# Side-chain replacements in an antibody Fv directed at a helix-turn-helix regulator

The target was a helix-turn-helix transcriptional regulator from Mycobacteriales, possibly a single domain of it: MSPADEPKHALNATLATFGARLRARRIELGLSQEAAAVRCGVHSSYFARAERGQRSSRIETVMRLADGLDTTPGDLLNGLPFDT

The starting Fv comprised heavy (HC) and light (LC) variable domains: VH: EVQLVESGGGLVKPGGSLKLSCAASGFTVSKYHMSWVRQTPEKRLELVAHIVKNNGKTYYPDTVKGRFTISRDNAKNTLYLQMSSLKSEDTAMYYCTRESNVTPIMEYWGQGTTLTVSS VL: DIVMTQSHKFMSTSVGDRVSITCKASQDIDIYLAWYQQRPGQSPKLLIYSASIRHTGVPDRFTGSGSGTDFTFTISSVQAEDLAVYYCQQYHSVLWTFGGGTKLEIK

Co-folded model of the target and the binder:
């Protein structure tokens, strides 16, 4: 991945990768961001920012995102980069 | 094996109240996204209430907001629609629906129960 | 609210004909569109989701296409049992909305 391919507005590589996983899973399920936010029980603006790596989600929010996207917290969190 | 059976419809005067029930079998109501959809005499379909699986967040169109309440009873495995301040425009067949957990599509529909609001 | 418009309320056809039913969204809904069939005296049944993906058990003669605002549902060779009302439904934005329905009449 080149620097041009990374979101310019992500807070860090951890959140950028987490957001990319949210987006990949949402697309796999055939959901719009708004439909995914409804399923997760979060605001659509929160979901969109999380996908862009602009939100550091609390543990309970990670659980909501995993449940709404019919996946596990482990699938969202395993192997995330951490070098902040 | 999934079954949805609506009941509680009937004739109500304008301004009245009625509670619809949807008995579910083959799945646990709290584990799926569920809705009430009505079909008017003109055959239009309208979502009137939606409840999110697990956390139970609810959504309503402006036409019924403040008058209709969706709820569920996990012990009875039943979805409800409490309706108040009923209007003639609320006359319809009311369907209980369940979404797939994969996509927000209404995969299962009950047979419906009829509400008539008339003087 | 996203308004879904099916411009034809009624369409007449004959067994074996190809028929297409259109649905237009008031704003871009990408591919987040479903088609339902409602036979006389029955509740609606899901036929197609994601604009073009057939639900399990749906015959190959039923197809869907389109994206954005313009969508088409096609029956390639109409059968007598296809007498029904067909509805489109968007699930792009909260408070899913339906088209007004198109009744297919078989001559």
């Amino acid at each position: 991945m080149s620097p041009a391919d990374e979101p310019k507005h992500a807070l860090n590589a951890t959140l950028a990768t987490f957001g990319a996983r949210l987006r990949a899973r949402r697309i796999e399920l055939g959901l719009s961001q708004e439909a995914a936010a409804v399923r997760c029980g979060v605001h659509s603006s929160y979901f969109a920012r999380a996908e862009r790596g602009q939100r550091s989600s609390r543990i309970e929010t990670v659980m909501r995102l995993a449940d709404g996207l019919d996946t596990t917290p482990g699938d969202l969190l395993n192997g995330l980069p951490f070098d902040t | 094996e999934v079954q949805l059976v609506e009941s509680g419809g009937g004739l109500v005067k304008p301004g009245g109240s009625l509670k619809l029930s949807c008995a579910a079998s083959g799945f646990t109501v709290s584990k799926y996204h569920m809705s009430w959809v009505r079909q008017t005499p003109e055959k239009r379909l309208e979502l009137v209430a939606h409840i999110v699986k697990n956390n139970g967040k609810t959504y309503y169109p402006d036409t019924v907001k403040g008058r209709f309440t969706i709820s569920r009873d996990n012990a009875k495995n039943t979805l409800y629609l409490q309706m108040s301040s009923l209007k003639s425009e609320d006359t319809a067949m009311y369907y209980c629906t369940r979404e797939s957990n994969v996509t927000p599509i209404m995969e299962y529909w009950g047979q419906g129960t009829t509400l008539t609001v008339s003087s | 609210d996203i308004v879904m418009t099916q411009s034809h309320k009624f369409m007449s056809t004959s067994v074996g004909d190809r028929v297409s039913i259109t649905c237009k969204a008031s704003q871009d809904i990408d591919i987040y569109l479903a088609w339902y069939q409602q036979r006389p005296g029955q509740s609606p049944k899901l036929l197609i989701y994601s604009a073009s993906i057939r639900h399990t058990g749906v015959p190959d003669r039923f197809t869907g296409s389109g994206s954005g605002t313009d969508f088409t549902f096609t029956i390639s060779s109409v059968q007598a049992e296809d007498l029904a009302v067909y509805y489109c439904q968007q699930y792009h934005s909260v408070l899913w909305t339906f088209g007004g329905g198109t009744k297919l009449e078989i001559k």

The site spanned target R26 to G41, where a short loop (G30, L31, S32) joins two helices, and a second patch around target D67. Initially, the HC gathered around target V38, R39 and D67, while the LC lay along the loop and the helix following it. Numbering is sequential along each chain, and binder residues carry the prefix HC or LC.

All structures and binding effects came from computation rather than measurement. Each candidate was made from, and compared with, the best design so far, termed the template. Only improvements were carried forward.

## 1. HC N54F and HC Y59E

The model indicated that HC N54F with HC Y59E greatly weakened the interface. HC N54 had hydrogen-bonded to target D67, and HC Y59 had rested against target V38. No reliable pose emerged, perhaps because phenylalanine cannot supply that bond and glutamate suits a hydrophobic neighbour poorly.

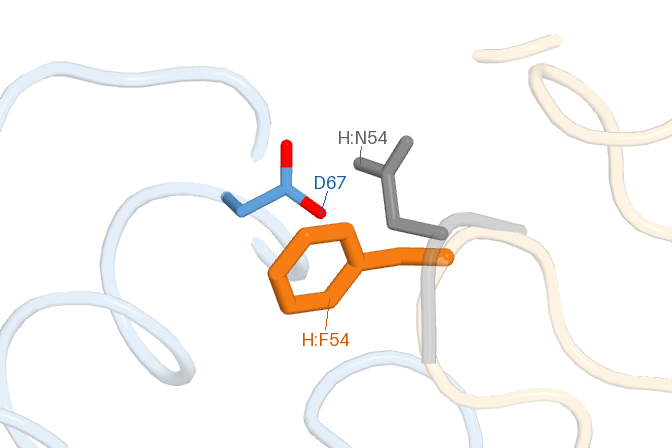
HC N54F beside target D67, with the old side chain gray, the new one orange and target residues blue. Throughout, dashed lines are the polar contacts of just the one model drawn; the text counts only contacts that most of the models share.

## 2. HC H33K and HC T103Y

With HC H33K and HC T103Y, predicted engagement fell far below the template's, leaving no dependable pose. HC H33 had lain against target R39, to which the HC T103 backbone hydrogen-bonded. Lysine may have repelled that arginine, or tyrosine crowded it.

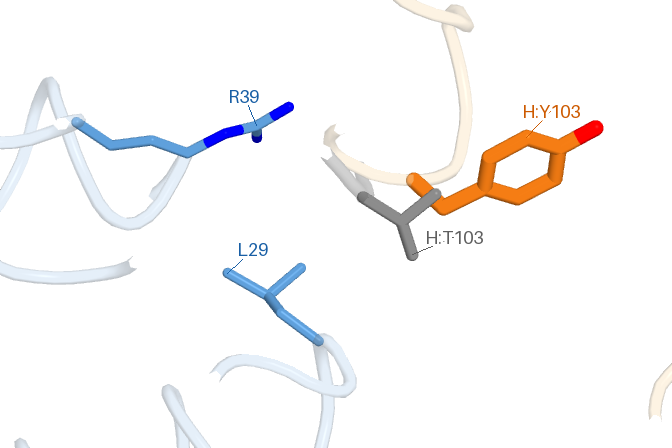
HC T103Y near target L29 and R39, overlaid on the template's pose.

## 3. HC H33E and HC V102T

HC H33E with HC V102T was a probable improvement in the model and became the template. In CDR-H1, HC E33 retained the contact with target R39, plausibly adding charge complementarity, while HC T102 lost valine's marginal contact with target L29. Neither replacement was tested alone.

Elsewhere, HC N55 gained a hydrogen bond to the target R39 backbone, and HC K53 approached that arginine's like charge. HC V52 left target V38, and the backbone bonds from HC T103 to target R39 and LC V94 to target E34 disappeared.

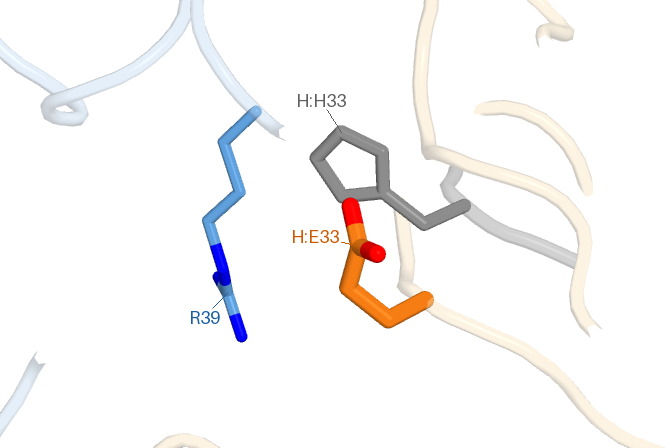
HC H33E beside target R39.

## 4. HC T103P and HC P104G

According to the model, HC T103P with HC P104G severely weakened the interface, and the pose was uncertain. HC T103 had made no stable contact, but HC P104 had packed against target L31. Shifting the proline probably reshaped CDR-H3, and glycine offered no side chain for packing.

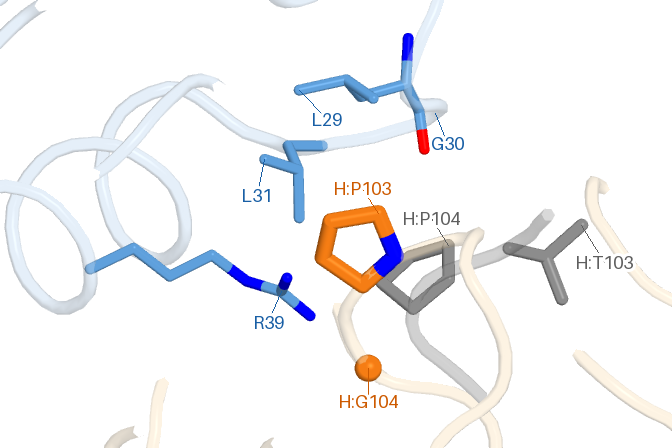
HC T103P and P104G near target L29, G30, L31 and R39, overlaid on the template's pose.

## 5. HC E33R and HC Y59F

The computed effect of HC E33R with HC Y59F was a large reduction in engagement, with no trustworthy pose. Like the earlier lysine, arginine put positive charge where it could repel target R39. The tyrosine hydroxyl removed near target V38 may also have mattered.

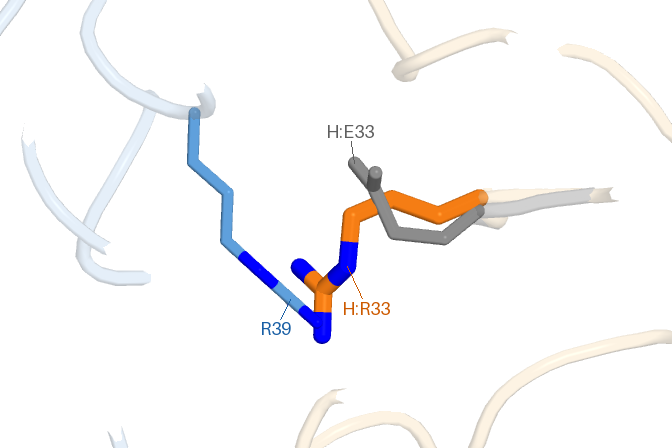
HC E33R near target R39, overlaid on the template's pose.

## 6. HC E99Q and LC Y32R

For HC E99Q with LC Y32R, the prediction was severe impairment and an unresolved pose. Glutamine removed the charge behind HC E99's salt bridge with target R39. Arginine displaced a tyrosine that had covered target G30, L31 and S32 and hydrogen-bonded to the L31 backbone. Either loss might have sufficed.

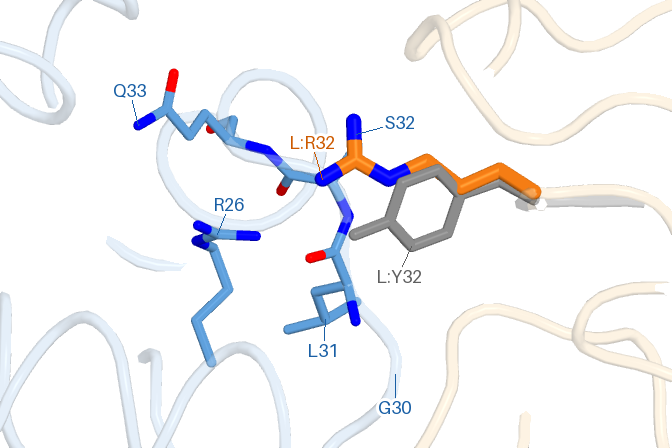
LC Y32R near target R26 and G30 to Q33, overlaid on the template's pose.

## 7. HC P104D and LC S93Y

The model found that HC P104D with LC S93Y weakened the interface sharply, and could not place the Fv reliably. Aspartate introduced charge where proline had met hydrophobic target L31. Tyrosine was perhaps too large to reproduce the serine's hydrogen bond to target E34.

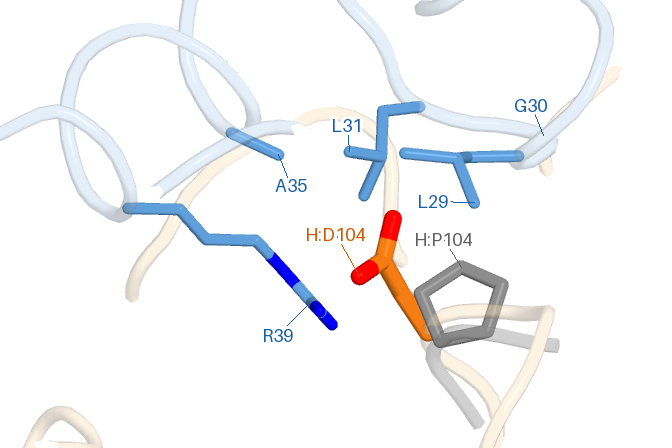
HC P104D near target L29, G30, L31, A35 and R39, overlaid on the template's pose.

## 8. HC Y59W and HC T102A

Under HC Y59W and HC T102A, predicted engagement was greatly reduced, without a credible pose. Since HC T102 had no persistent contact, poor accommodation of tryptophan against target V38 seemed the likelier cause, although an altered CDR-H3 conformation remained possible.

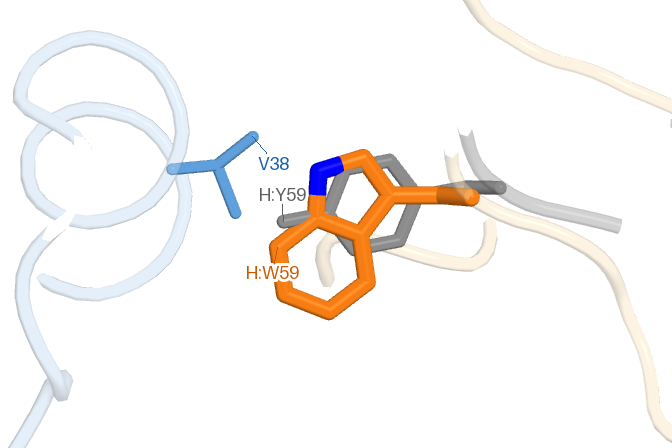
HC Y59W beside target V38.

## 9. HC N54L and LC Y91R

HC N54L with LC Y91R was computed to be a major impairment and yielded no convincing pose. Leucine, like phenylalanine, could not maintain the hydrogen bond to target D67. LC Y91 had only grazed target G30, S32 and A35, but its ring may have supported the surrounding loops.

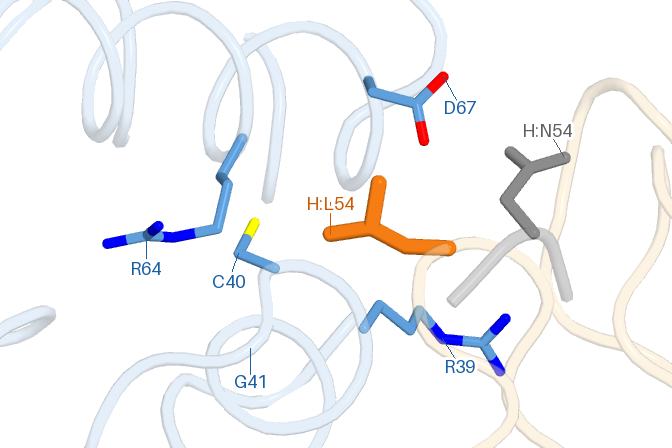
HC N54L near target R39, C40, G41, R64 and D67.

## 10. HC N55E and HC Y59F

In the model, HC N55E with HC Y59F left the interface much weaker and the pose undetermined. HC N55 had hydrogen-bonded to the target R39 backbone, and glutamate lacks its amide donor. HC Y59F, at the contact with target V38, had now featured in two large losses, though never alone.

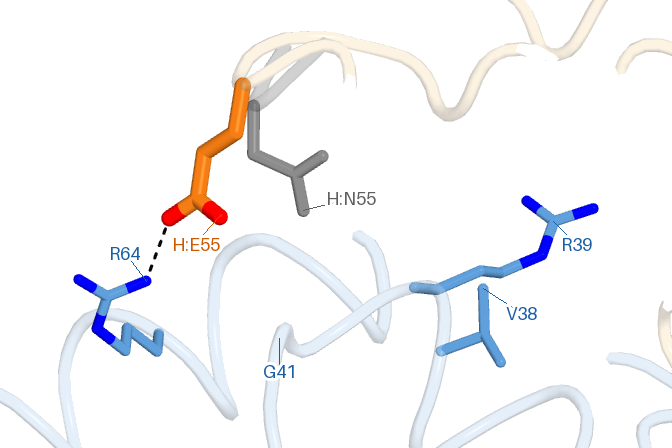
HC N55E near target V38, R39, G41 and R64.

## 11. HC P104N and LC Y32F

HC P104N with LC Y32F reduced predicted engagement relative to the template. Both new side chains preserved their packing on the target loop, but LC F32 lost the hydrogen bond to the target L31 backbone, suggesting a role for the hydroxyl. HC V52 also gained contact with target R39 as HC E33 lost it.

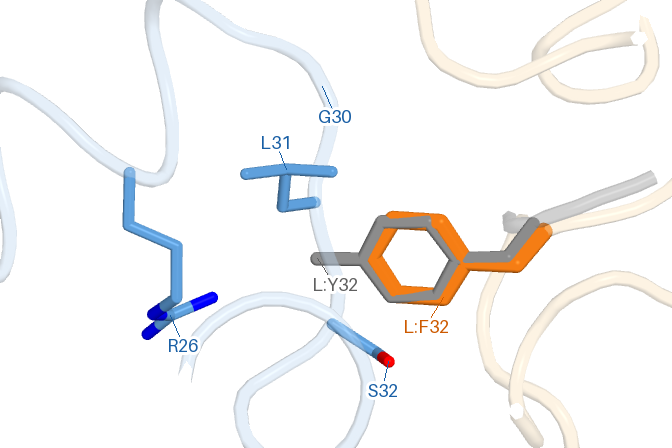
LC Y32F beside target R26, G30, L31 and S32.

## 12. HC T102S and LC Y91F

HC T102S with LC Y91F was modelled as a probable impairment. HC S102 newly touched target L29 and formed a backbone hydrogen bond to target R39, while HC T103 bonded to the target L29 backbone. LC F91 remained peripheral. HC N55 lost its bond to target R39, which may have outweighed these gains.

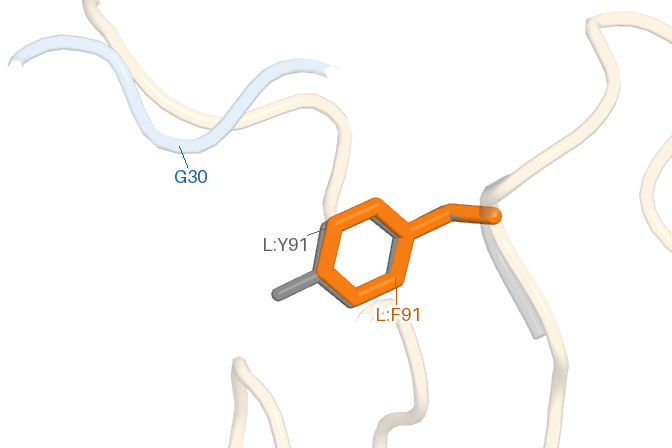
LC Y91F near target G30.

## 13. HC E33D and LC Y91S

The model suggested that HC E33D with LC Y91S weakened the interface drastically, with no settled pose. Aspartate conserved the charge but may have been too short to lie against target R39. Serine removed the ring bordering target G30, S32 and A35, possibly leaving a cavity.

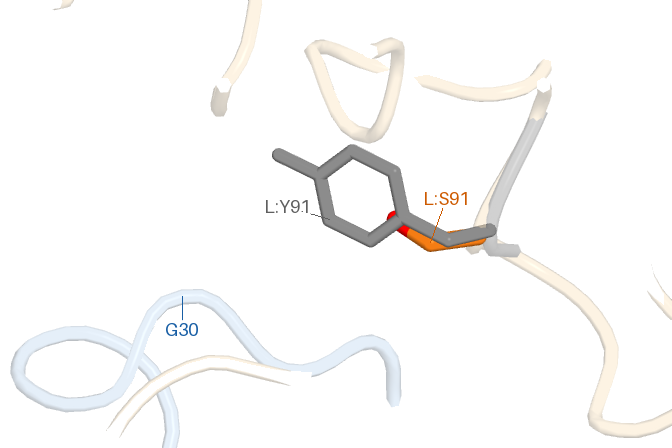
LC Y91S near target G30.

## 14. HC T103S and LC H92Y

With HC T103S and LC H92Y, predicted engagement improved, and this candidate became the template. HC S103, like threonine, had no lasting contact. LC Y92 kept histidine's packing and backbone hydrogen bond with target S32, while LC S93 lost its bond to target E34. The larger ring may have fitted better, but the contacts did not explain the gain.

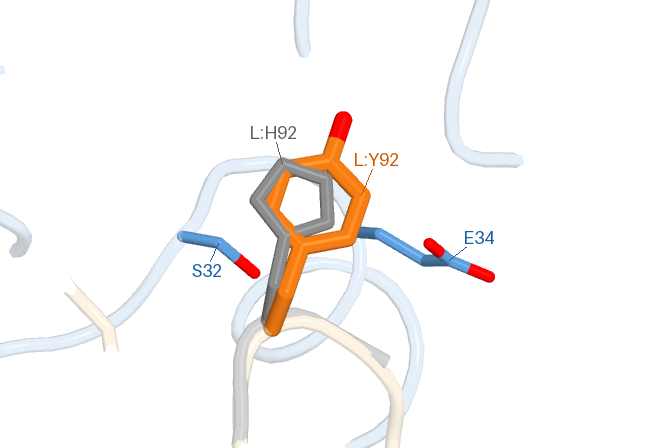
LC H92Y beside target S32 and E34.

## 15. HC N55M and LC V94T

For HC N55M with LC V94T, the calculation pointed to impairment. Methionine surrendered the hydrogen bond to the target R39 backbone and merely brushed target D67. LC T94 still met target V38, although with a more polar surface. The lost bond offered the more direct explanation.

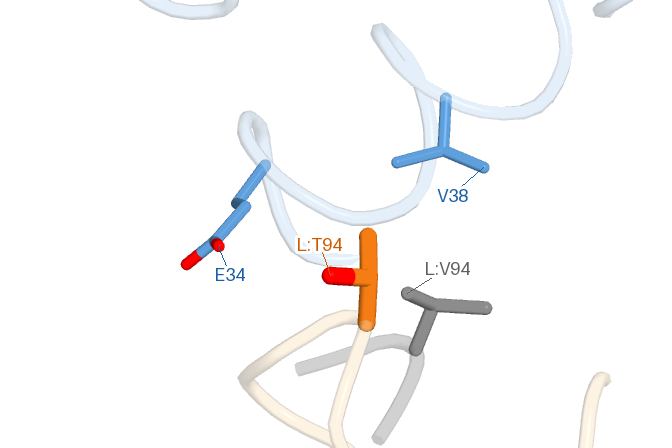
LC V94T beside target E34 and V38.

## 16. HC K57N and HC N101D

The model indicated that HC K57N with HC N101D strengthened the interface, and both entered the template. Neither position contacted the target consistently before or after, but HC N54 gained a hydrogen bond to the target D67 backbone. The benefit was presumably indirect, through loop positioning or a more negative surface near target R39.

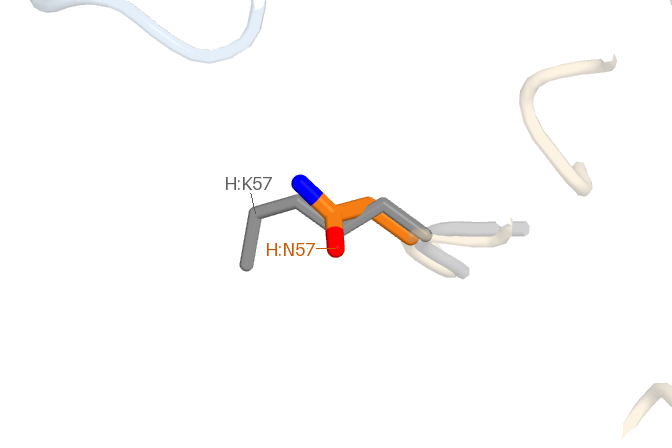
HC K57N, with no target residue close enough to be drawn.

## 17. LC Y91Q and LC Y92N

LC Y91Q with LC Y92N lowered predicted engagement far below the template's. LC N92 kept the backbone bond to target S32 but lost the packing, and LC Q91 no longer grazed target G30. HC P104 shifted from target G30 towards L29 and R39, while HC N54 and N55 lost their bonds to the target backbone. Removing both CDR-L3 rings apparently unsettled the wider interface.

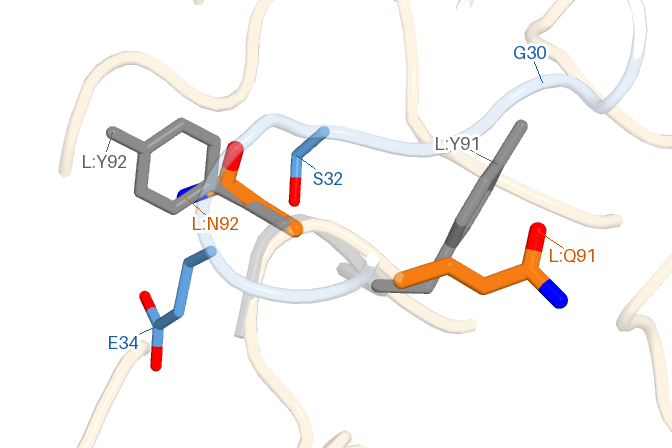
LC Y91Q and Y92N near target G30, S32 and E34.

## The resulting design and the target's preferences

Candidate 16 was the best overall: VH: EVQLVESGGGLVKPGGSLKLSCAASGFTVSKYEMSWVRQTPEKRLELVAHIVKNNGNTYYPDTVKGRFTISRDNAKNTLYLQMSSLKSEDTAMYYCTRESDTSPIMEYWGQGTTLTVSS VL: DIVMTQSHKFMSTSVGDRVSITCKASQDIDIYLAWYQQRPGQSPKLLIYSASIRHTGVPDRFTGSGSGTDFTFTISSVQAEDLAVYYCQQYYSVLWTFGGGTKLEIK

It carried HC H33E, K57N, N101D, V102T and T103S, together with LC H92Y. Its predicted binding was far better than that of the starting Fv, although confidence in the interface was only moderate.

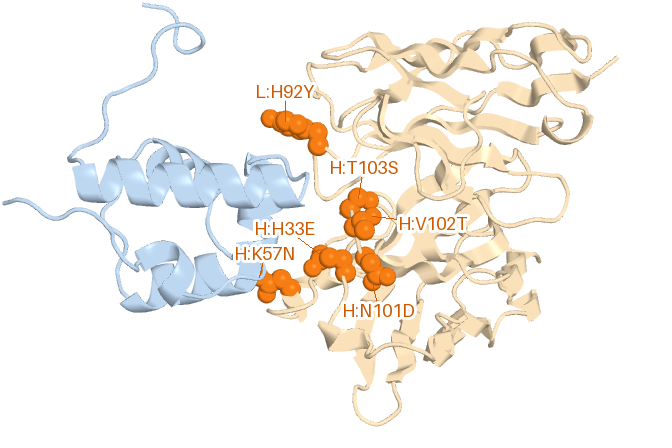
The final complex, with the target pale blue, the binder pale orange and side chains differing from the start as orange spheres.

Because replacements came in pairs, individual preferences remained inferences. Around target R39, the predictions favored glutamate at HC 33 and HC 99, the latter forming a salt bridge. They favored asparagine at HC 54 and HC 55, bonded to the backbones of target D67 and R39 respectively. Nearby, HC K53 formed a salt bridge with target D70, despite lying close to R39.

Against the target loop, the preferred residues were proline at HC 104, tyrosine at LC 32 with its hydrogen bond to L31, and an aromatic ring at LC 92 against S32, alongside tyrosine at LC 91. Target V38 was best served by HC Y59 and LC V94.

The predictions argued against positive charge or a shorter acid at HC 33, hydrophobic substitutes for the two asparagines, replacing HC E99 or P104, and altering the tyrosines at HC 59, LC 32 and LC 91, even conservatively.